Recognition of the ribonuclease VapC by an antibody Fv

VapC is a ribonuclease, the toxin of a bacterial toxin-antitoxin pair. The site considered here combines a helical surface, rich in charged side chains, with the strand and loop near the C-terminus.

Target sequence: MLNARYLVDKSAFARKSHPDVARVIDPLIATGSLARCGIFELEVFYSARNAEELDNDRRDLSLALPLADTRQDDFERAADYLGLLAKRGLHRSVPIPDLVLAAVAERSGLTVLHYDRDFEALRAVVGLDAEWVMPQGSVP

The binder is an antibody Fv, which starts as: VH: EVQLQQSGPELVQPGASVKISCKTSGYTKGWQDMHWVKQSHGKSLEWIGGIYKVSEVISYKQSFKDKATLTVDKSSSTAYMELNSLTSEDSAVYYCATKGFLYWGQGTLVTVSA VL: DILLTQSPAILSVSPGERVSFSCRASQSVDRSLHWFQQRINGSPRLLIEYAKILASGIPSRFSGSGSGTDFTLTINSVESEDIADYYCQQTESLPWTFGSGTKLEIK

The predicted pose of the binder on its target:
Amino acid sequence: MLNARYLVDKSAFARKSHPDVARVIDPLIATGSLARCGIFELEVFYSARNAEELDNDRRDLSLALPLADTRQDDFERAADYLGLLAKRGLHRSVPIPDLVLAAVAERSGLTVLHYDRDFEALRAVVGLDAEWVMPQGSVP
Amino acid sequence: EVQLQQSGPELVQPGASVKISCKTSGYTKGWQDMHWVKQSHGKSLEWIGGIYKVSEVISYKQSFKDKATLTVDKSSSTAYMELNSLTSEDSAVYYCATKGFLYWGQGTLVTVSA
Amino acid sequence: DILLTQSPAILSVSPGERVSFSCRASQSVDRSLHWFQQRINGSPRLLIEYAKILASGIPSRFSGSGSGTDFTLTINSVESEDIADYYCQQTESLPWTFGSGTKLEIK
Repeated sequence: MLNARYLVDKSAFARKSHPDVARVIDPLIATGSLARCGIFELEVFYSARNAEELDNDRRDLSLALPLADTRQDDFERAADYLGLLAKRGLHRSVPIPDLVLAAVAERSGLTVLHYDRDFEALRAVVGLDAEWVMPQGSVP
Repeated sequence: EVQLQQSGPELVQPGASVKISCKTSGYTKGWQDMHWVKQSHGKSLEWIGGIYKVSEVISYKQSFKDKATLTVDKSSSTAYMELNSLTSEDSAVYYCATKGFLYWGQGTLVTVSA
Repeated sequence: DILLTQSPAILSVSPGERVSFSCRASQSVDRSLHWFQQRINGSPRLLIEYAKILASGIPSRFSGSGSGTDFTLTINSVESEDIADYYCQQTESLPWTFGSGTKLEIK
């Protein structure tokens, strides 16, 4: 049973060096309340500057964050999201990783923790449960 | 549907404090973010600040940092804004809004009498 | 602070006409620009979020466009119930700010 309440997006996690973001994220990590999923991990690894950094990131994430499983059903749900977004001309505005992350969060009963306005399109169009880690515009 | 119910109008003297409440109904999952907005008579809207219920992260517009205090009672899911050291400049309608600015309260009129 | 300039201050049109509201930002707000309606004695009502996303329950005669600094709200066929003040808001940068508003009058 997953004890987490949040599923982290890279947009929030990438800003964890900012003191105000750390004040939100660090307690969630300490209590096991912040989960990761596969697509988030791939985005973090993709941003690594070399193999050593990637290996460190893989180790650090697996020790710090409980895993929310990804299933084929999540891709099917992400396709449903695309259909709803397309009705409003927004299907090219939301990156595929964000769609998959949102689907995992919905099925797992988790709130997406982010710092990316693209999740506002998903919130508005599909009713995604999502929360800004900090108010939009408060950190670079 | 979703409704935000604010506490009633306040007529107060200069120097006093007032605490305005905001509570949701018809919102099965509950609110996550709550924002407060000031509207002086016949004028535009001014964002005061916002509070996130779970994290309790608070952000204020700088001009309101010493004027307003945002809090939440997690057990009742009630958001509060306290305005201190009231002057005639604080006479306005105050709104709460949630889920960004999708749902708004009915407004609370605060009148500071000279 | 990002200044939002709405023009004109008052729009006066006949029922059924197309009307457009202008909002200009003092610096880019990307797409983080939202539109609200406020009827007399009413609370603000979200119409459009993020420049062009129609809010739930808002009639399709309303639409939004623009990005960066220049934004437009359009009503393609004005109805008498549309008599209201209209405000733009940016959420790109703190503090979040609102425009001064445009009043819509129906002849």

Binder residues carry H: for the heavy chain or L: for the light chain, and residues without a prefix belong to the target. Numbering runs sequentially along each chain and follows no antibody scheme. Every structure and every effect on binding described here is predicted by computation, not measured. Each round alters the parent sequence, the best design up to that point, and is compared with it.

The first round combines H:Y52N/L:S32P/L:L94F. In the parent sequence, H:Y52 lies against E131, W132 and P135, L:S32 hydrogen-bonds to R117 and Q136, and L:L94 rests on S138. The variant comes out far behind in the prediction and is dropped. The model finds no reliable placement for it, so there are no new contacts to read, and no one substitution can be blamed.

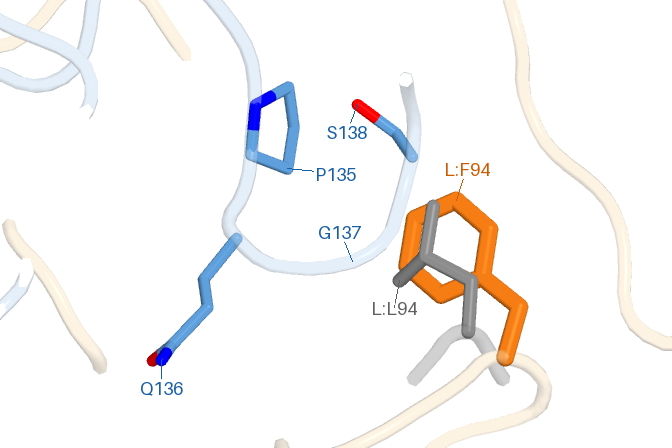
The substitution L:L94F near P135, Q136, G137 and S138, with the old side chain in gray, the new one in orange and target residues in blue. Here and below, any dashes link polar atoms that lie close in one sampled model; some don't hold up in repeat predictions, and the text doesn't count them.

Round 2 makes L:L94M, replacing the leucine that rests on S138. The prediction is about level, and leucine stays. Methionine reaches P135 and G137 as well as S138, while H:Y52 loses touch with E131. A flexible nonpolar chain seems to suit this loop, though the wider contact brings no clear gain.

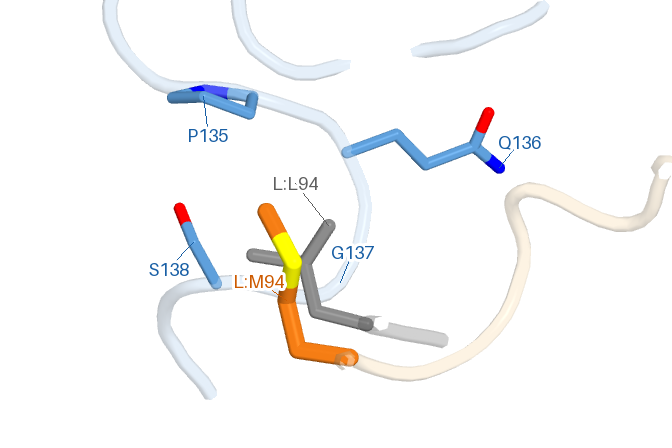
L:L94M beside the target loop from P135 to S138.

Round 3 reverses a charge in CDR-L1 with L:R31E. The arginine only grazes the target's S93 and D118. By the model, the variant is more likely to bind, and it becomes the parent sequence. The glutamate makes just a glancing contact with R117. Elsewhere, L:K52 gains L90 and H:V57 gains D20, while H:Y52 loses E131 and W132 and L:E92 loses its salt bridge to R117. These shifts give no clear explanation, but removing a positive charge near R117 plausibly helps.

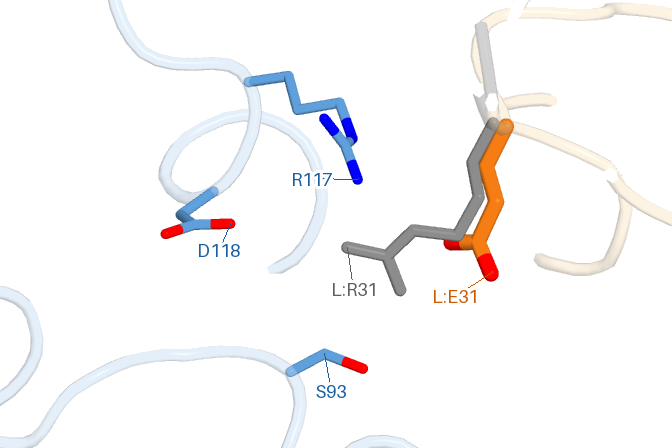
L:R31E with S93, R117 and D118.

Round 4 tries H:V57I/L:D30Y/L:Y50H. H:V57 touches D20, R23 and M134, and L:D30 forms a salt bridge with R117. L:Y50 lies against R117 and E120 and hydrogen-bonds to Q136. This combination falls behind in the prediction and is set aside. The isoleucine keeps only M134, the new tyrosine meets R117 without a charge to pair with it, and the histidine touches R117 and A121 but makes no bond to Q136. The lost polar interactions are likely costs, though their shares cannot be separated.

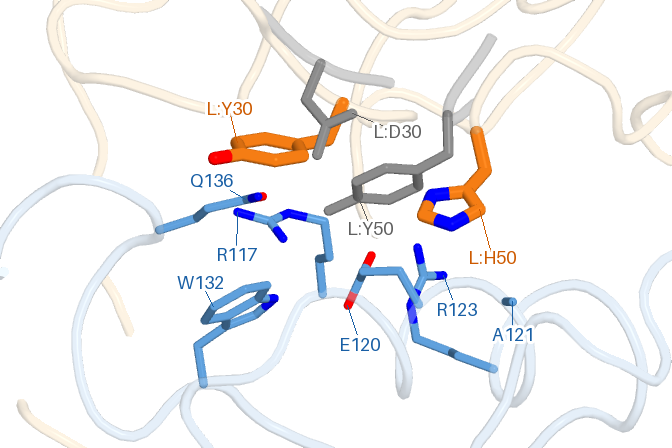
L:Y50H and L:D30Y among target residues that include R117, E120, A121 and Q136.

In round 5, L:L94N replaces a leucine that now sits against G137 and S138. The model rates the variant less likely to bind, so leucine remains. Asparagine hardly reaches either residue. Since methionine is tolerated here, the position appears to need a nonpolar side chain long enough to cover the loop.

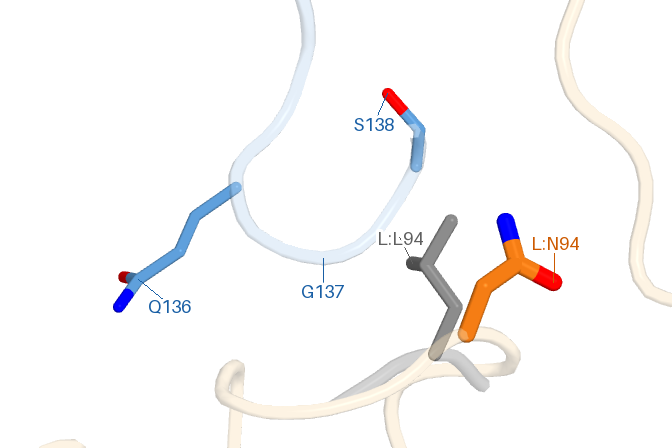
L:L94N next to Q136, G137 and S138.

Round 6 tests L:I53Y in CDR-L2, where isoleucine contacts the nonpolar L90 and A121. Predicted binding drops sharply, and the substitution is discarded. Tyrosine touches the same two residues, and L:E31 even gains a salt bridge to R117, so the contacts do not account for the loss. The long, rigid ring may fit this patch less well than a compact aliphatic chain.

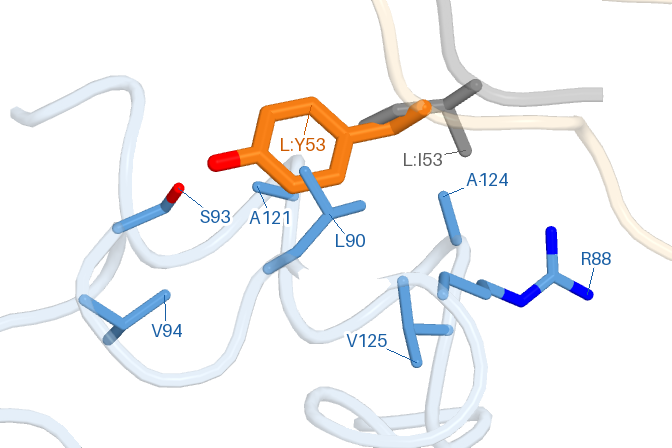
L:I53Y with L90, A121 and neighboring target residues.

Round 7 is L:E31L, at the glutamate that brushes R117. The prediction is essentially unchanged, and glutamate is retained. Leucine brushes R117 in much the same way. That a neutral residue serves equally well suggests that round 3 gained more from removing arginine than from adding an acid.

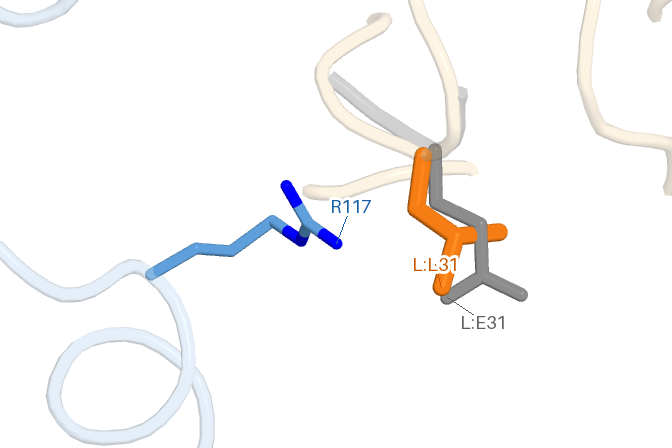
L:E31L beside R117.

Round 8 introduces H:G100R in CDR-H3, where glycine has no lasting contact with the target. The variant comes out ahead in the prediction and is the new parent sequence. Arginine lies along E120 and R123, forms a salt bridge with E120 and hydrogen-bonds to the backbone of A130. Salt bridges also appear from H:K99 to E131 and from L:E31 to R117. Filling unused space with a long hydrogen-bond donor apparently outweighs two like-charge approaches, of the arginine to R123 and of H:D33 to E131.

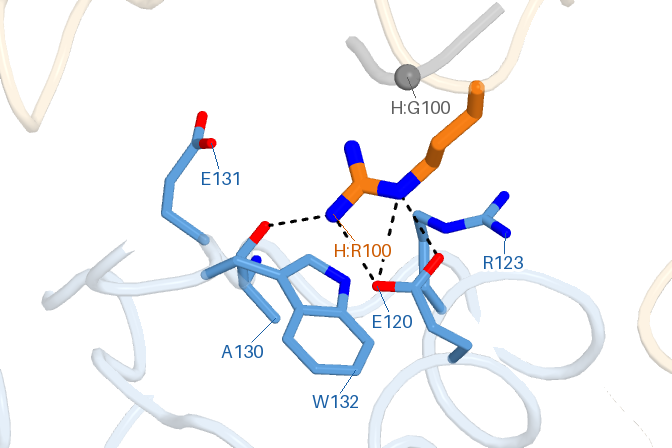
H:G100R with E120, R123, A130, E131 and W132.

Round 9 makes L:S32D, at a serine that hydrogen-bonds to Q136. The variant is less likely to bind, by the model, and is not kept. Aspartate preserves the bond to Q136 and forms a salt bridge with R117, but L:E31 loses its own bridge to that arginine. In this setting, the new acid may simply displace its neighbor while being more costly to bury than serine.

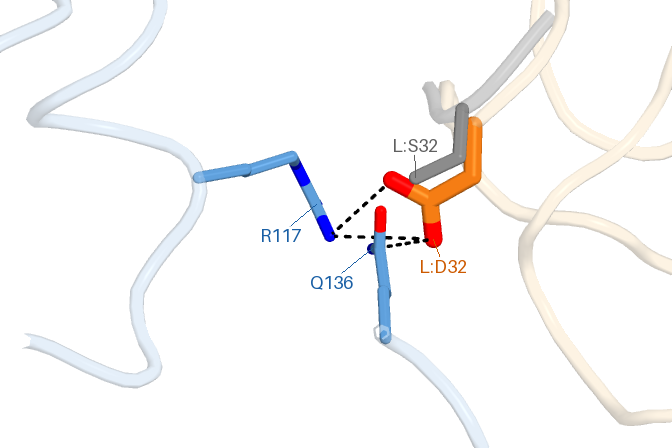
L:S32D with R117 and Q136.

Round 10 combines H:S55T/H:R100K/L:S93D. H:S55 lightly touches V24 and the stretch from V133 to P135, H:R100 bridges to E120 and bonds to the A130 backbone, and L:S93 grazes G137. The prediction puts the variant behind, and the parent sequence stands. Threonine settles against V24, and aspartate still only grazes G137. Lysine keeps the E120 bridge and bonds to Q136, but gives up A130 and R123, and the bridge from H:K99 to E131 disappears. Lysine may be an incomplete substitute for arginine, although it is not tested alone.

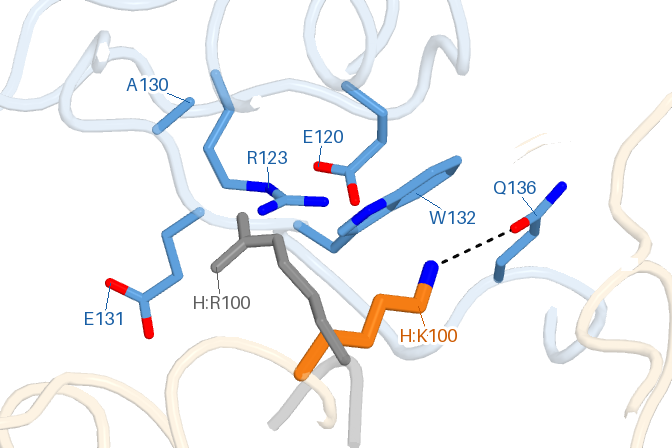
H:R100K with E120, R123, A130, E131, W132 and Q136.

Round 11 places L:T91M in CDR-L3, where threonine hydrogen-bonds to Q136. The model finds this variant far less likely to bind, and threonine stays. Methionine has no hydroxyl and makes only faint contact with Q136. H:R100 now bonds to Q136 and loses the A130 backbone, while L:E31 loses its salt bridge. The position probably calls for a small polar side chain.

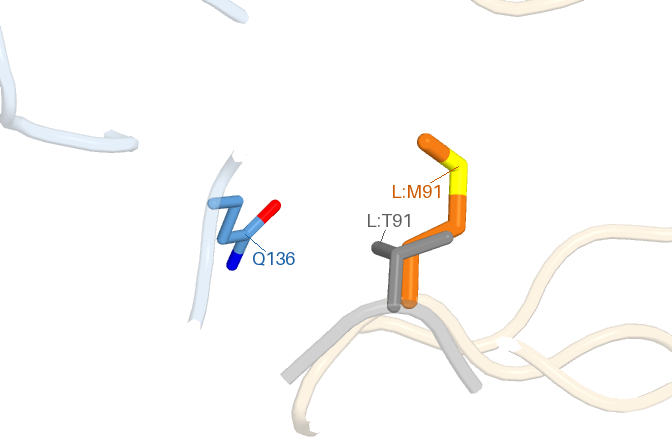
L:T91M beside Q136.

Round 12 removes a single hydroxyl with L:Y50F. The tyrosine lies against R117 and E120 and hydrogen-bonds to Q136. The result lands far behind in the prediction and is rejected. Phenylalanine keeps both packing contacts but cannot bond to Q136, and H:R100 again loses A130. The hydroxyl therefore seems to matter, perhaps by helping to organize the polar groups around Q136.

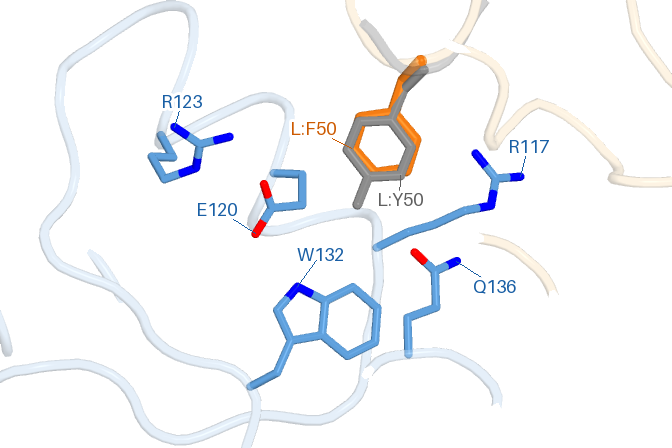
L:Y50F with R117, E120, R123, W132 and Q136.

Round 13 tries H:Y52F/H:R100K/L:E31R. H:Y52 rests on P135, H:R100 engages E120, R123 and A130, and L:E31 bridges to R117. By the model, binding is less likely, so none of these is carried forward. Phenylalanine keeps P135, but lysine only skims E120, R123 and W132. The restored L:R31 pairs with D118 while sitting close to the like charge of R117. Both the lysine and the arginine are plausible causes, in line with earlier rounds.

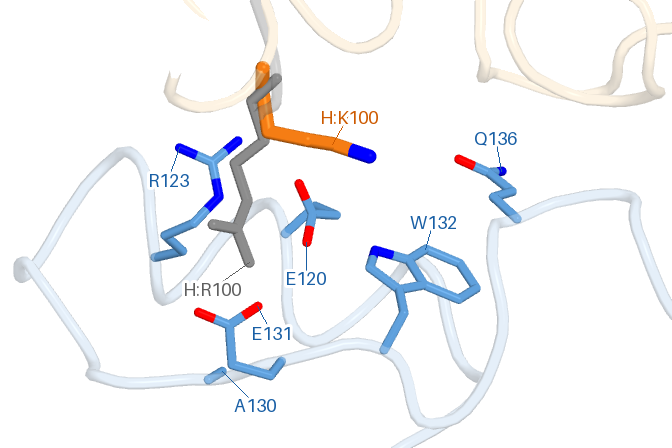
H:R100K in this variant, with target residues including E120, R123 and W132.

Round 14 makes L:T91S, at the threonine bonded to Q136. The model sees little difference, and the parent sequence is unchanged. Serine keeps that bond, which suggests that a small hydroxyl-bearing residue suffices and the methyl group is dispensable. H:R100 loses A130 here too, so that loss alone is unlikely to explain the large declines in rounds 11 and 12.

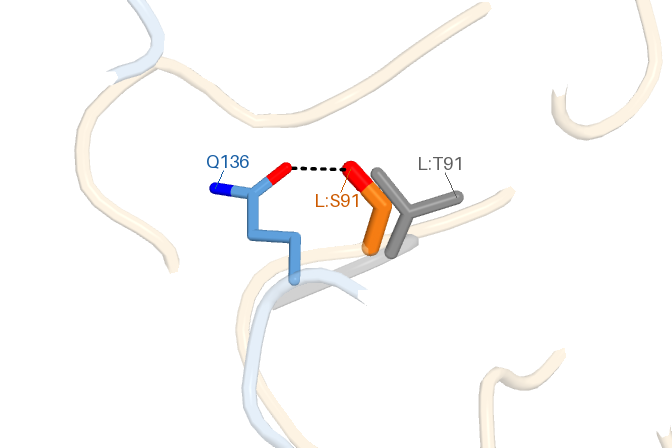
L:T91S beside Q136.

Round 15 brings together H:Y52F/L:S32D/L:L94M. The outgoing tyrosine contacts P135, the serine bonds to Q136, and the leucine covers G137 and S138. The combination comes out ahead in the prediction and becomes the parent sequence. Phenylalanine holds P135, and aspartate engages both R117 and Q136, again as L:E31 loses its bridge. Methionine spans P135, G137 and S138, and its backbone now hydrogen-bonds to that of G137. H:D33 also no longer crowds E131. Singly, L:S32D falls behind and L:L94M is neutral in earlier parent sequences, while H:Y52F is never tested alone. The gain may depend on their acting together, and none can claim it.

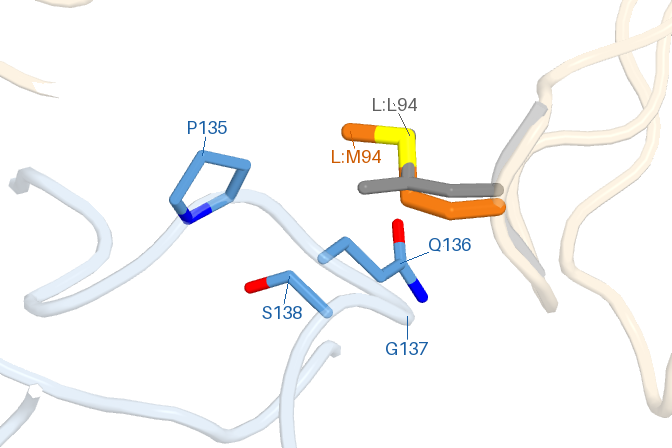
L:L94M in this combination, with P135, Q136, G137 and S138.

Round 16 tests L:D32Q, replacing the aspartate that bridges to R117 and bonds to Q136. The variant is much less likely to bind, by the model, and aspartate is kept. Glutamine lies against R117 but makes neither polar interaction. Serine also serves here without a charge, so the longer chain and the lost bond to Q136 may matter as much as the lost salt bridge.

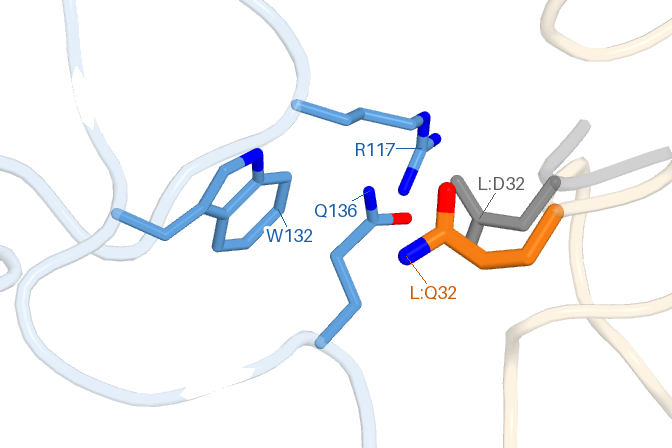
L:D32Q with R117, W132 and Q136.

Round 17 combines L:D32E/L:Y50L/L:T91P. L:D32 engages R117 and Q136, L:Y50 now lies against R117 and E120 without a bond to Q136, and L:T91 bonds to Q136. The prediction places the variant far behind, and it is dropped. Glutamate keeps the Q136 bond but forms no bridge to R117, leucine shifts to E120 and A121, and proline touches Q136 without bonding. H:R100 loses both its E120 bridge and its A130 bond. The whole polar cluster seems disturbed, with no single cause isolated.

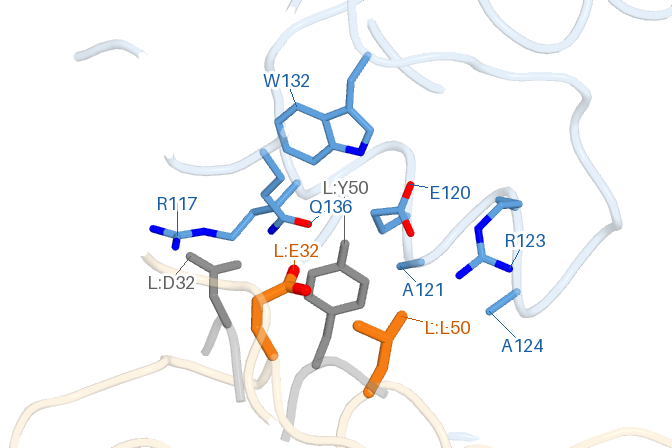
L:Y50L and L:D32E among target residues that include R117, E120, A121 and Q136.

The best design overall is that of round 15, carrying H:Y52F/H:G100R/L:R31E/L:S32D/L:L94M. It is far more likely to bind than the starting design, by the model, and its interface is predicted with confidence.

Final sequence: VH: EVQLQQSGPELVQPGASVKISCKTSGYTKGWQDMHWVKQSHGKSLEWIGGIFKVSEVISYKQSFKDKATLTVDKSSSTAYMELNSLTSEDSAVYYCATKRFLYWGQGTLVTVSA VL: DILLTQSPAILSVSPGERVSFSCRASQSVDEDLHWFQQRINGSPRLLIEYAKILASGIPSRFSGSGSGTDFTLTINSVESEDIADYYCQQTESMPWTFGSGTKLEIK

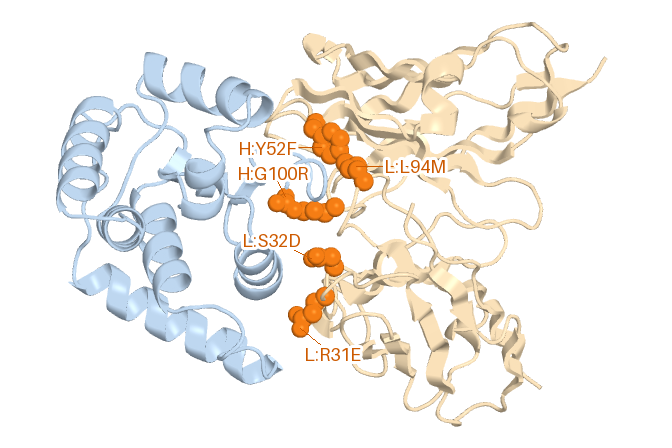
The final complex, with the target in pale blue, the binder in pale orange and the side chains that differ from the start as orange spheres.

The predictions favor a binder that surrounds Q136 with short hydrogen-bonding side chains: threonine or serine at L:91 and aspartate or serine at L:32, with L:W96 bonding to the target backbone. Aspartate at L:32 is favored only in the company of H:F52 and L:M94. Tyrosine is preferred at L:50, against R117 and E120, although its bond to Q136 is absent from the final model. The target's charges are met by L:D30 and L:D32 at R117, L:E49 at R123, H:K99 at E131 and, most clearly tested, arginine at H:100 for E120. The nonpolar contacts are best served by isoleucine at L:53, against L90 and A121, an aromatic ring at H:52, against P135, and methionine or leucine at L:94, along the C-terminal loop. The predictions weigh against arginine at L:31, glutamine at L:32, phenylalanine at L:50, tyrosine at L:53, methionine at L:91 and asparagine at L:94.